# Designing a minibinder for a cyclic nucleotide-binding domain protein

The target is a cyclic nucleotide-binding domain-containing protein from an unclassified Candidatus Aminicenantes bacterium, and the sequence used may be just one domain of it.

Target sequence: MVDPKTLGELELFVGLPGRALEAIAAIAEKKRYAPGEIIFSPERASEWAFLLLQGSVRLTVHASSLPEPVTLASLETPGQAFGFSTVVGQGHHNSSAEAVTAVEAVAINGPRFLDYLEKDPEVGYVVMRRVARALSRRLATLRRHLLETIIDYERPPSTIPEN

The site is mostly helical, with hydrophobic side chains lying among charged ones and a few loops alongside. The binder, an 80-residue miniprotein, meets it mainly through its first and third helices.

Starting binder: SDDVKKMKKFLKKFIKEMKKLVKEFGDEAEPLLDYLDQIEDEVDEVDDDDDDDESDEEKKKRLLKLAIRALNAIISFFGF

Co-folded model of the target and the binder:
């Protein structure tokens, strides 16, 4: 069982009232994964959303036009969220998560988490604002990697605006 | 109220920032951009004056649902 105090140390939940930490703890589990283990995928039923405690996770999506999965993100920092499509996206995953190393994570039941957030809108707003900020950072990183790939692929005298 | 105004301001800023980033991913993102525009308009429609029939709690719930819709659209499109 996850300790509410442990949850309160995670960036997504820092400073939340005790009622919120206890409610979230009641729908959460600590999970462990071996290196190479699939944490979730679109082909498997899973309602869990995750917060990384230790280890490295790779998020991938399979593009139908490519033989290999495309890496969306690499997560190595404790507190990083992944799999939150189960909270905001009807309780399923749109990508795959693989443990690159041994992983420990907090798994939260996504649909029950959404139900709680909707019933406590002040907590819900704070949590969703933090999810939005985390998503913004992840998109900016993905955009940067895309631009770097295009620049590295093209040869002089190609000119690409820096903005 | 002040809380509703702050939530609207944050959500509009978030959606605008997301549209900028999403634009960099090409024409396949156009439906997502259109949907984010719709959500932004719905955020503007939440009245932040206290003189209508809708309570602050109801307005906060509507704004939370709009935030969830925006997050869902982006997360689903990118597979996060």
């Amino acid at each position: 069982m996850v300790d509410p105090k442990t949850l309160g140390e995670l960036e997504l939940f820092v400073g939340l009232p005790g009622r919120a930490l206890e409610a979230i703890a009641a729908i959460a589990e600590k999970k462990r994964y071996a290196p190479g283990e699939i944490i979730f995928s679109p082909e498997r039923a899973s309602e869990w959303a995750f917060l990384l405690l230790q280890g490295s996770v790779r998020l991938t999506v399979h593009a139908s036009s490519l033989p290999e999965p495309v890496t969306l993100a690499s997560l190595e920092t404790p507190g990083q969220a992944f799999g939150f499509s189960t909270v905001v996206g009807q309780g399923h995953h749109n990508s795959s998560a693989e443990a690159v190393t041994a992983v420990e994570a907090v798994a939260i039941n996504g649909p029950r988490f959404l139900d709680y957030l909707e019933k406590d809108p002040e907590v819900g707003y704070v949590v969703m604002r933090r999810v939005a900020r985390a998503l913004s950072r992840r998109l900016a990183t993905l955009r940067r990697h895309l631009l770097e790939t295009i620049i590295d692929y093209e040869r002089p005298p190609s000119t690409i605006p820096e903005n | 109220s002040d809380d509703v105004k702050k939530m609207k301001k944050f959500l509009k800023k978030f959606i605008k920032e997301m549209k900028k980033l999403v634009k960099e991913f090409g024409d396949e993102a156009e439906p997502l951009l259109d949907y984010l525009d719709q959500i932004e308009d719905e955020v503007d429609e939440v009245d932040d004056d206290d003189d209508d029939d809708e309570s602050d709690e109801e307005k906060k719930k509507r704004l939370l649902k709009l935030a969830i819709r925006a997050l869902n659209a982006i997360i689903s499109f990118f597979g996060f």

All structures and binding effects here are predictions, not measurements, and may be mistaken. Substitutions are always in the binder, and every residue numbered above 80 belongs to the target.

## Asn72→Ser

What does Asn72→Ser do to the starting design? It is predicted to be harmless, with no real gain, so the starting design stays. Serine, in the third helix, keeps asparagine's contact with the target's Val88 and adds hydrogen bonding to Gln90. A few packing contacts disappear elsewhere, which may offset that addition.

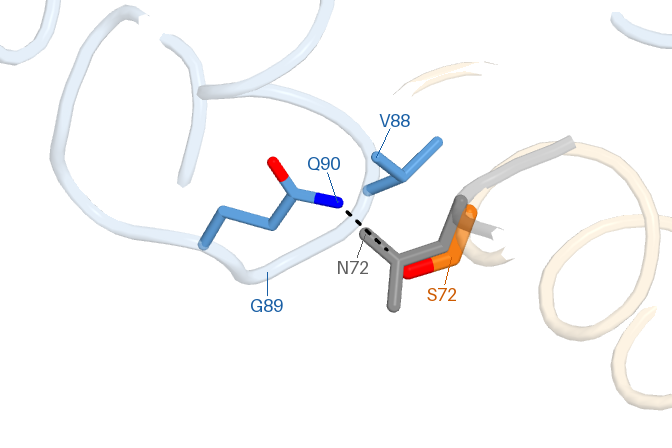
Asn72→Ser beside Val88, Gly89 and Gln90, with the old side chain gray, the new one orange and target residues blue. Here and below, any dashes link polar atoms that lie close in one sampled model; the text follows the consensus of the predictions, so the two can differ.

## Ile68→Leu + Ile75→Val + Phe78→Ile

Can the third helix trade hydrophobic shapes through Ile68→Leu + Ile75→Val + Phe78→Ile? The mutant ranks lower and is dropped. Leu68 loses the target's Val88, Val75 picks it up along with a backbone hydrogen bond to Asn94, and Ile78 still touches Leu139. The binder's Gly79 also loses its backbone hydrogen bond to Ser95. The fit probably suffers overall, though no single substitution can be blamed.

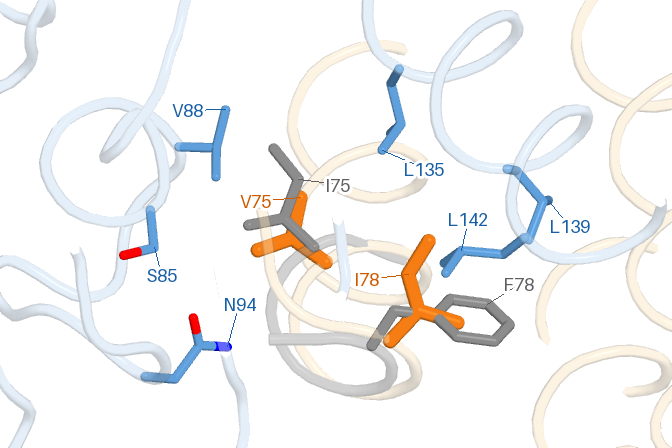
Ile75→Val and Phe78→Ile, with the target's Ser85, Val88, Asn94, Leu135, Leu139 and Leu142.

## Glu24→Gln

What happens when Glu24→Gln removes a charge from the first helix? The modelled interaction gets weaker, and glutamate stays. Glu24 forms a salt bridge with the target's Arg143, whereas neutral glutamine only rests against it. Losing that attraction is the likeliest cause, although the binder's Phe80 also leaves the target's Leu72.

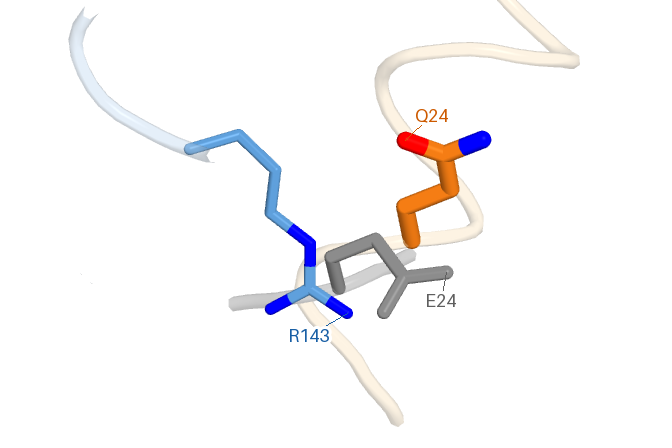
Glu24→Gln next to the target's Arg143.

## Leu21→Asp + Leu71→Val + Phe77→His

How does the binder take Leu21→Asp + Leu71→Val + Phe77→His? This mutant comes out ahead in the prediction and becomes the best design so far. In the first helix, Asp21 gives up leucine's contact with Ala140, keeps Leu139 and hydrogen-bonds to the target's Ser136. In the third, Val71 retains Val88 but loses Met128, Val131 and Ala132, while neither residue at 77 touches the target steadily. The new polar pairing may help, but the credit belongs to the set.

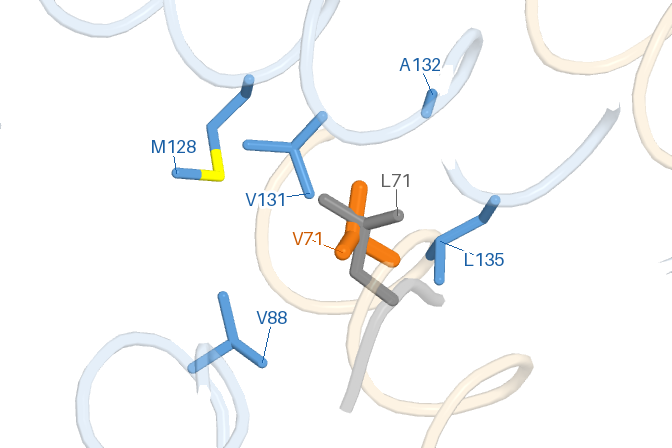
Leu71→Val among the target's Val88, Met128, Val131, Ala132 and Leu135.

## Ala67→Lys

What about a long, charged side chain in the third helix, Ala67→Lys? It is computed to be strongly unfavorable and is discarded. Alanine only grazes the target's Met128, while lysine presses against it. Other contacts shift too: Asp21 gains a salt bridge to Arg143, but the binder's Lys60 loses its bridge to Glu122. Fitting bulk and charge against a hydrophobic methionine probably displaces the helix.

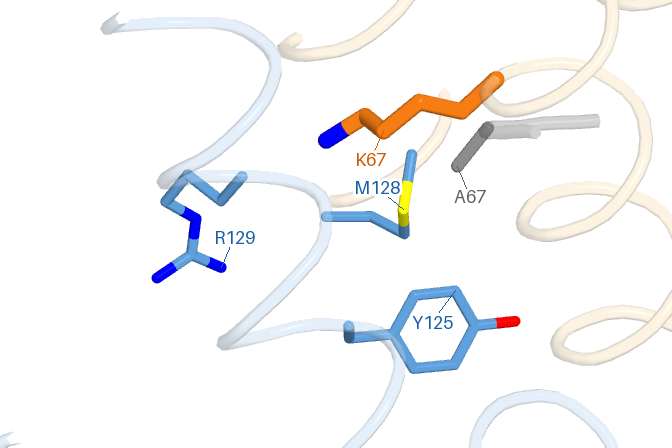
Ala67→Lys with the target's Tyr125, Met128 and Arg129.

## Ser76→Phe

How does Ser76→Phe fare near the end of the third helix? It ranks lower than the best design so far, so serine stays. Serine just brushes the target's Asn94. Phenylalanine reaches Gln90, His92, Asn94, Thr159 and Pro161, and adds a backbone hydrogen bond to Asn94. The extra contacts do not explain the decline, though this largely polar patch may offer a hydrophobic ring little reward.

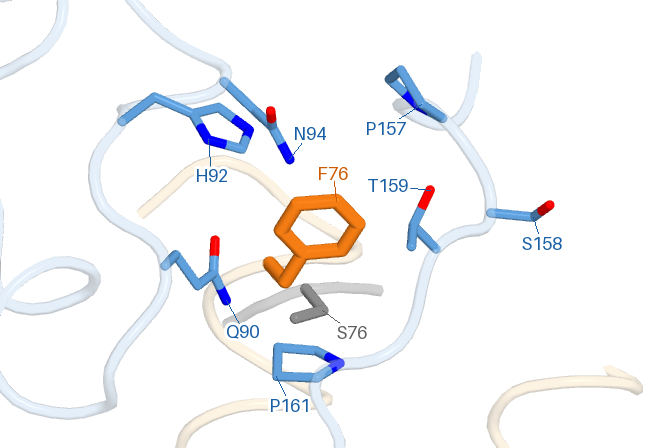
Ser76→Phe near the target's Gln90, His92, Asn94, Thr159 and Pro161.

## Asp3→Met

Does Asp3→Met matter, at the very start of the first helix? It is predicted to be helpful, and the mutant takes over as the best design so far. Asp3 puts a negative charge close to the target's negative Glu122. Methionine is neutral and lies against both Glu122 and Tyr125, while the binder's Val71 gains Met128 and Ala132. Relief of repulsion and added packing plausibly both contribute.

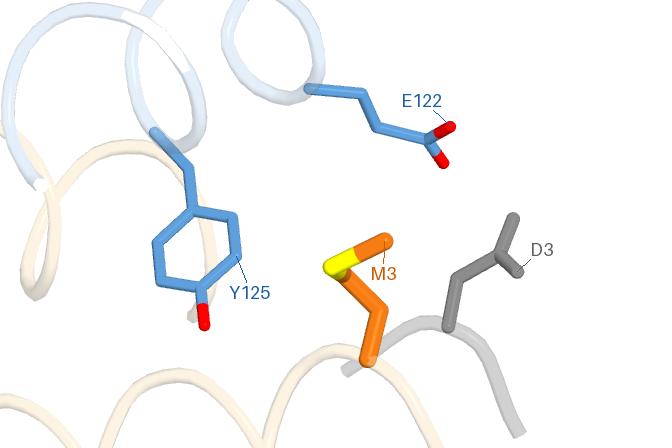
Asp3→Met beside the target's Glu122 and Tyr125.

## Phe10→Ile + Leu64→Phe + Ile75→Gln

What follows when both contacting helices change, with Phe10→Ile + Leu64→Phe + Ile75→Gln? The modelled interaction gets much weaker, and none is kept. Ile10 hardly reaches the target, where phenylalanine covered Tyr125, Arg129 and Ala132. Phe64 gains Leu114 and Leu117 but loses Pro121, and the Lys60 salt bridge to Glu122 breaks. Gln75 keeps Leu135 but leaves Phe84 and Ser85. Bulk at 64 and a polar group at 75 are both suspects, neither tested alone.

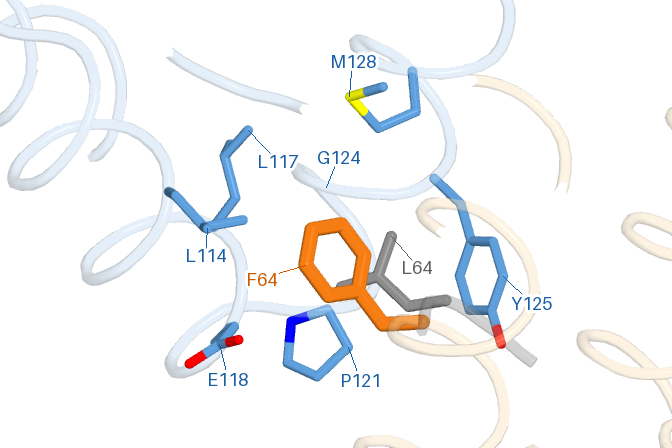
Leu64→Phe amid the target's Leu114, Leu117, Glu118, Pro121, Gly124, Tyr125 and Met128.

## Glu24→Gln on a different background

What does Glu24→Gln do in the present design? It ranks about level, and glutamate is retained. Here Glu24 touches the target's Arg143 without forming a salt bridge, and glutamine makes the same contact. Taken with the earlier mutant, this suggests that the charge is worth most when it is actually paired.

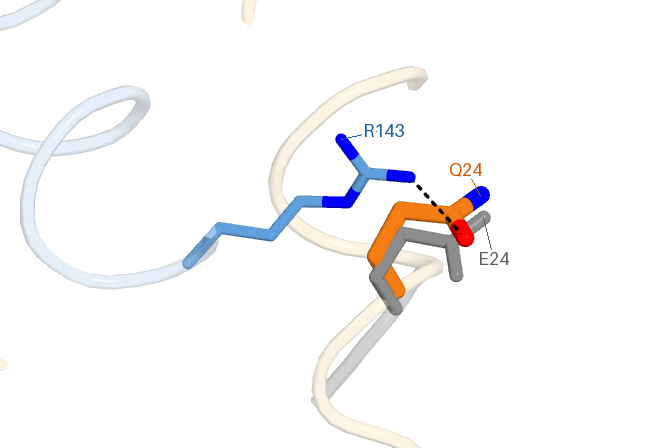
Glu24→Gln with the target's Arg143.

## Lys65→Arg

Does one positive residue differ from another, as in Lys65→Arg in the third helix? The swap is computed to be neutral and is not adopted. Lysine has no lasting contact with the target, whereas arginine forms a salt bridge to Glu118. Water may compete for such a pair, and the binder's Val71 loses its contact with Ala132 at the same time.

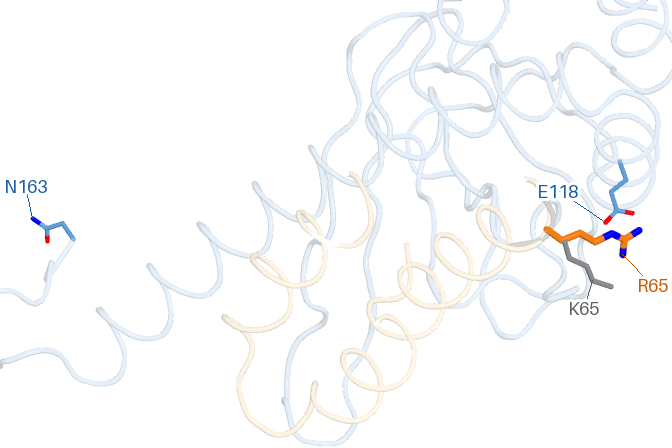
Lys65→Arg with the target's Glu118 and Asn163.

## Phe10→Leu + Ile68→Trp + Ser76→Val

Where do Phe10→Leu + Ile68→Trp + Ser76→Val leave the design? The mutant comes out far behind in the prediction and is set aside. Leu10 keeps only the target's Tyr125, and Val76 makes little contact. Trp68 spreads beyond isoleucine's Val88 and Met128 to Phe84, Val87, Leu114, Leu117 and Val131. Yet the binder's Lys61 and Leu64 leave Pro121, and the Lys60 salt bridge breaks again. The large ring may wedge the helix out of place, though its effect is not isolated.

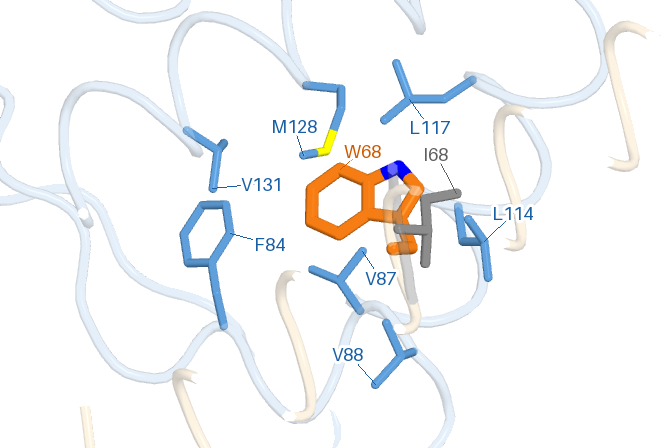
Ile68→Trp among the target's Phe84, Val87, Val88, Leu114, Leu117, Met128 and Val131.

## Phe10→Gly

What if Phe10→Gly removes a first-helix side chain altogether? The modelled interaction gets stronger, making this the best design so far. Glycine gives up the ring's packing on the target's Tyr125, Arg129 and Ala132, and some contacts elsewhere fade. In return, the binder's Leu11 gains a backbone hydrogen bond to Tyr125, Phe14 reaches Arg129, and Asp21 hydrogen-bonds to Ser136.

Glycine usually destabilizes helices, but here it may let the helix settle closer. It follows that lost ring contacts need not explain the earlier Ile10 and Leu10 mutants, which carried other changes.

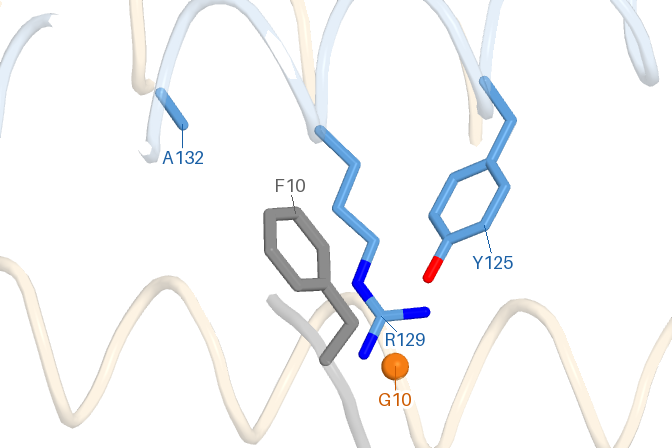
Phe10→Gly facing the target's Tyr125, Arg129 and Ala132.

## Phe14→Ile + Lys65→His + Gly79→His

What is the net effect of Phe14→Ile + Lys65→His + Gly79→His? The set is predicted to be harmless but no better, and is left out. Ile14 keeps the target's Arg129 and loses Ala132. His65 hydrogen-bonds to Glu118, which lysine scarcely touched. In the terminal loop, His79 preserves the backbone hydrogen bond to Ser95 and meets the target's Val61. Meanwhile Glu24 loses its re-formed salt bridge to Arg143, and the binder's Glu57 nears the like-charged Glu122. Gains and losses may cancel.

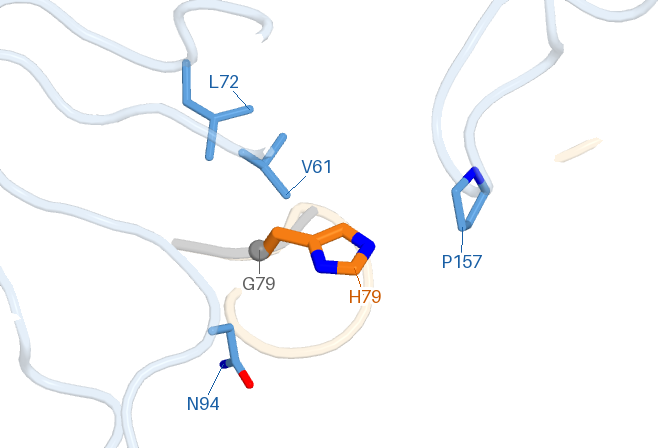
Gly79→His near the target's Val61, Leu72, Asn94 and Pro157.

## Gly10→Phe + Val71→Trp + Ile74→Trp

How do the aromatic rings of Gly10→Phe + Val71→Trp + Ile74→Trp fare? The mutant ranks far lower and is abandoned. No reliable bound arrangement emerges, so its contacts are unknown. Before the change, Val71 sits against the target's Val88, Met128 and Ala132, and Ile74 against Leu135. Tryptophans may overfill that space, and the mutant also undoes the favorable glycine.

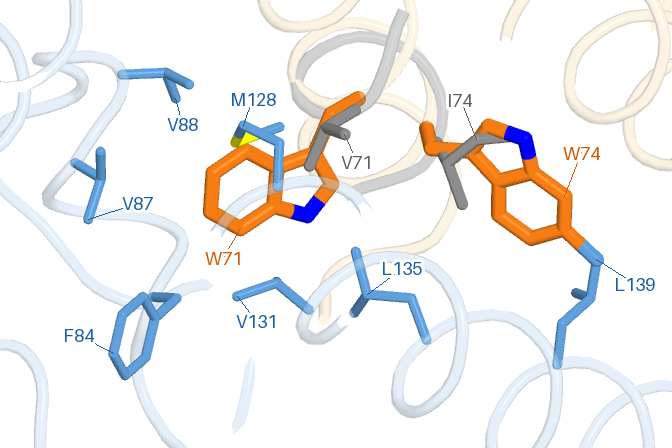
Val71→Trp and Ile74→Trp, with the target's Phe84, Val87, Val88, Met128, Val131, Leu135 and Leu139.

## Met7→Phe + Ile68→Met + Val71→Arg

And what of Met7→Phe + Ile68→Met + Val71→Arg? The combination is computed to be highly unfavorable and is not kept. Again the binder cannot be placed with confidence. The original Met7 rests on the target's Tyr125, while Ile68 and Val71 share Val88 and Met128. Forcing a long, charged arginine into that hydrophobic patch is a plausible cause, but the other substitutions may contribute.

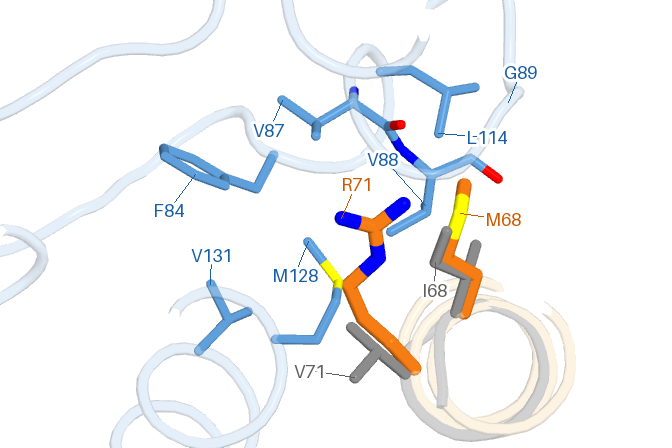
Val71→Arg and Ile68→Met laid onto the earlier design's pose, near the target's Phe84, Val87, Val88, Leu114, Met128 and Val131.

## Phe25→Tyr

Does the added hydroxyl of Phe25→Tyr change anything at the end of the first helix? The modelled interaction is essentially unchanged, so phenylalanine stays. Tyrosine still lies against the target's Leu139, Leu142 and Arg143, and hydrogen-bonds to the backbone of Leu139 and Arg143. It loses Leu146 and Tyr153, apparently an even exchange of packing for polar bonds.

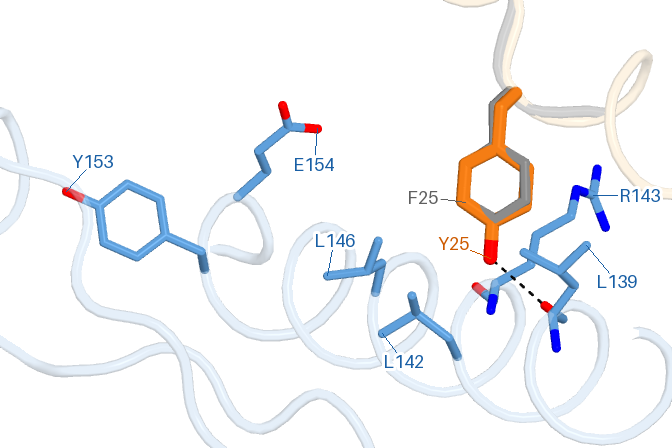
Phe25→Tyr with the target's Leu139, Leu142, Arg143, Leu146, Tyr153 and Glu154.

## What the target wants from a binder

The best design overall carries Asp3→Met + Phe10→Gly + Leu21→Asp + Leu71→Val + Phe77→His. It ranks far higher than the starting design, and its interface is predicted with confidence.

Final binder: SDMVKKMKKGLKKFIKEMKKDVKEFGDEAEPLLDYLDQIEDEVDEVDDDDDDDESDEEKKKRLLKLAIRAVNAIISHFGF

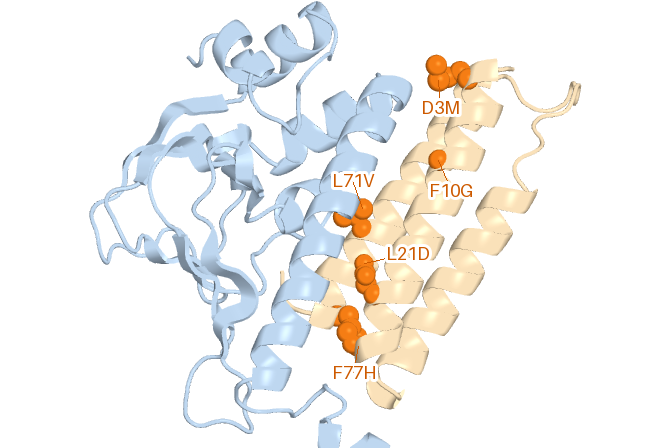
The final complex, with the target pale blue, the binder pale orange and the side chains that differ from the start as orange spheres.

The predictions favor medium-sized hydrophobic side chains along the third helix. The binder's Leu64 sits by Leu117 and Pro121, Ile68 and Val71 cover Val88 and Met128, and Ile74 and Ile75 meet Leu135. Aromatic Phe25, Phe78 and Phe80 gather around the target's Leu139, and tyrosine serves about as well at 25.

Along the first helix, they favor neutral methionine at 3 and glycine over phenylalanine at 10, with Met7 on Tyr125 and Phe14 on Arg129 and Ala132. Polar groups have specific partners: Asp21 with Ser136, Glu24 with Arg143, Lys60 with Glu122, His77 with Tyr153, and the backbone of Gly79 with Ser95. Several of these pairings are never tested alone.

The predictions argue against a negative charge at 3, lysine at 67 and phenylalanine at 76. Less directly, since the evidence comes from combined substitutions, they discourage large rings at 64, 68, 71 and 74, arginine at 71 and glutamine at 75. Extra contacts alone do not reliably improve the computed binding, and this target seems to prefer side chains that let both helices sit close.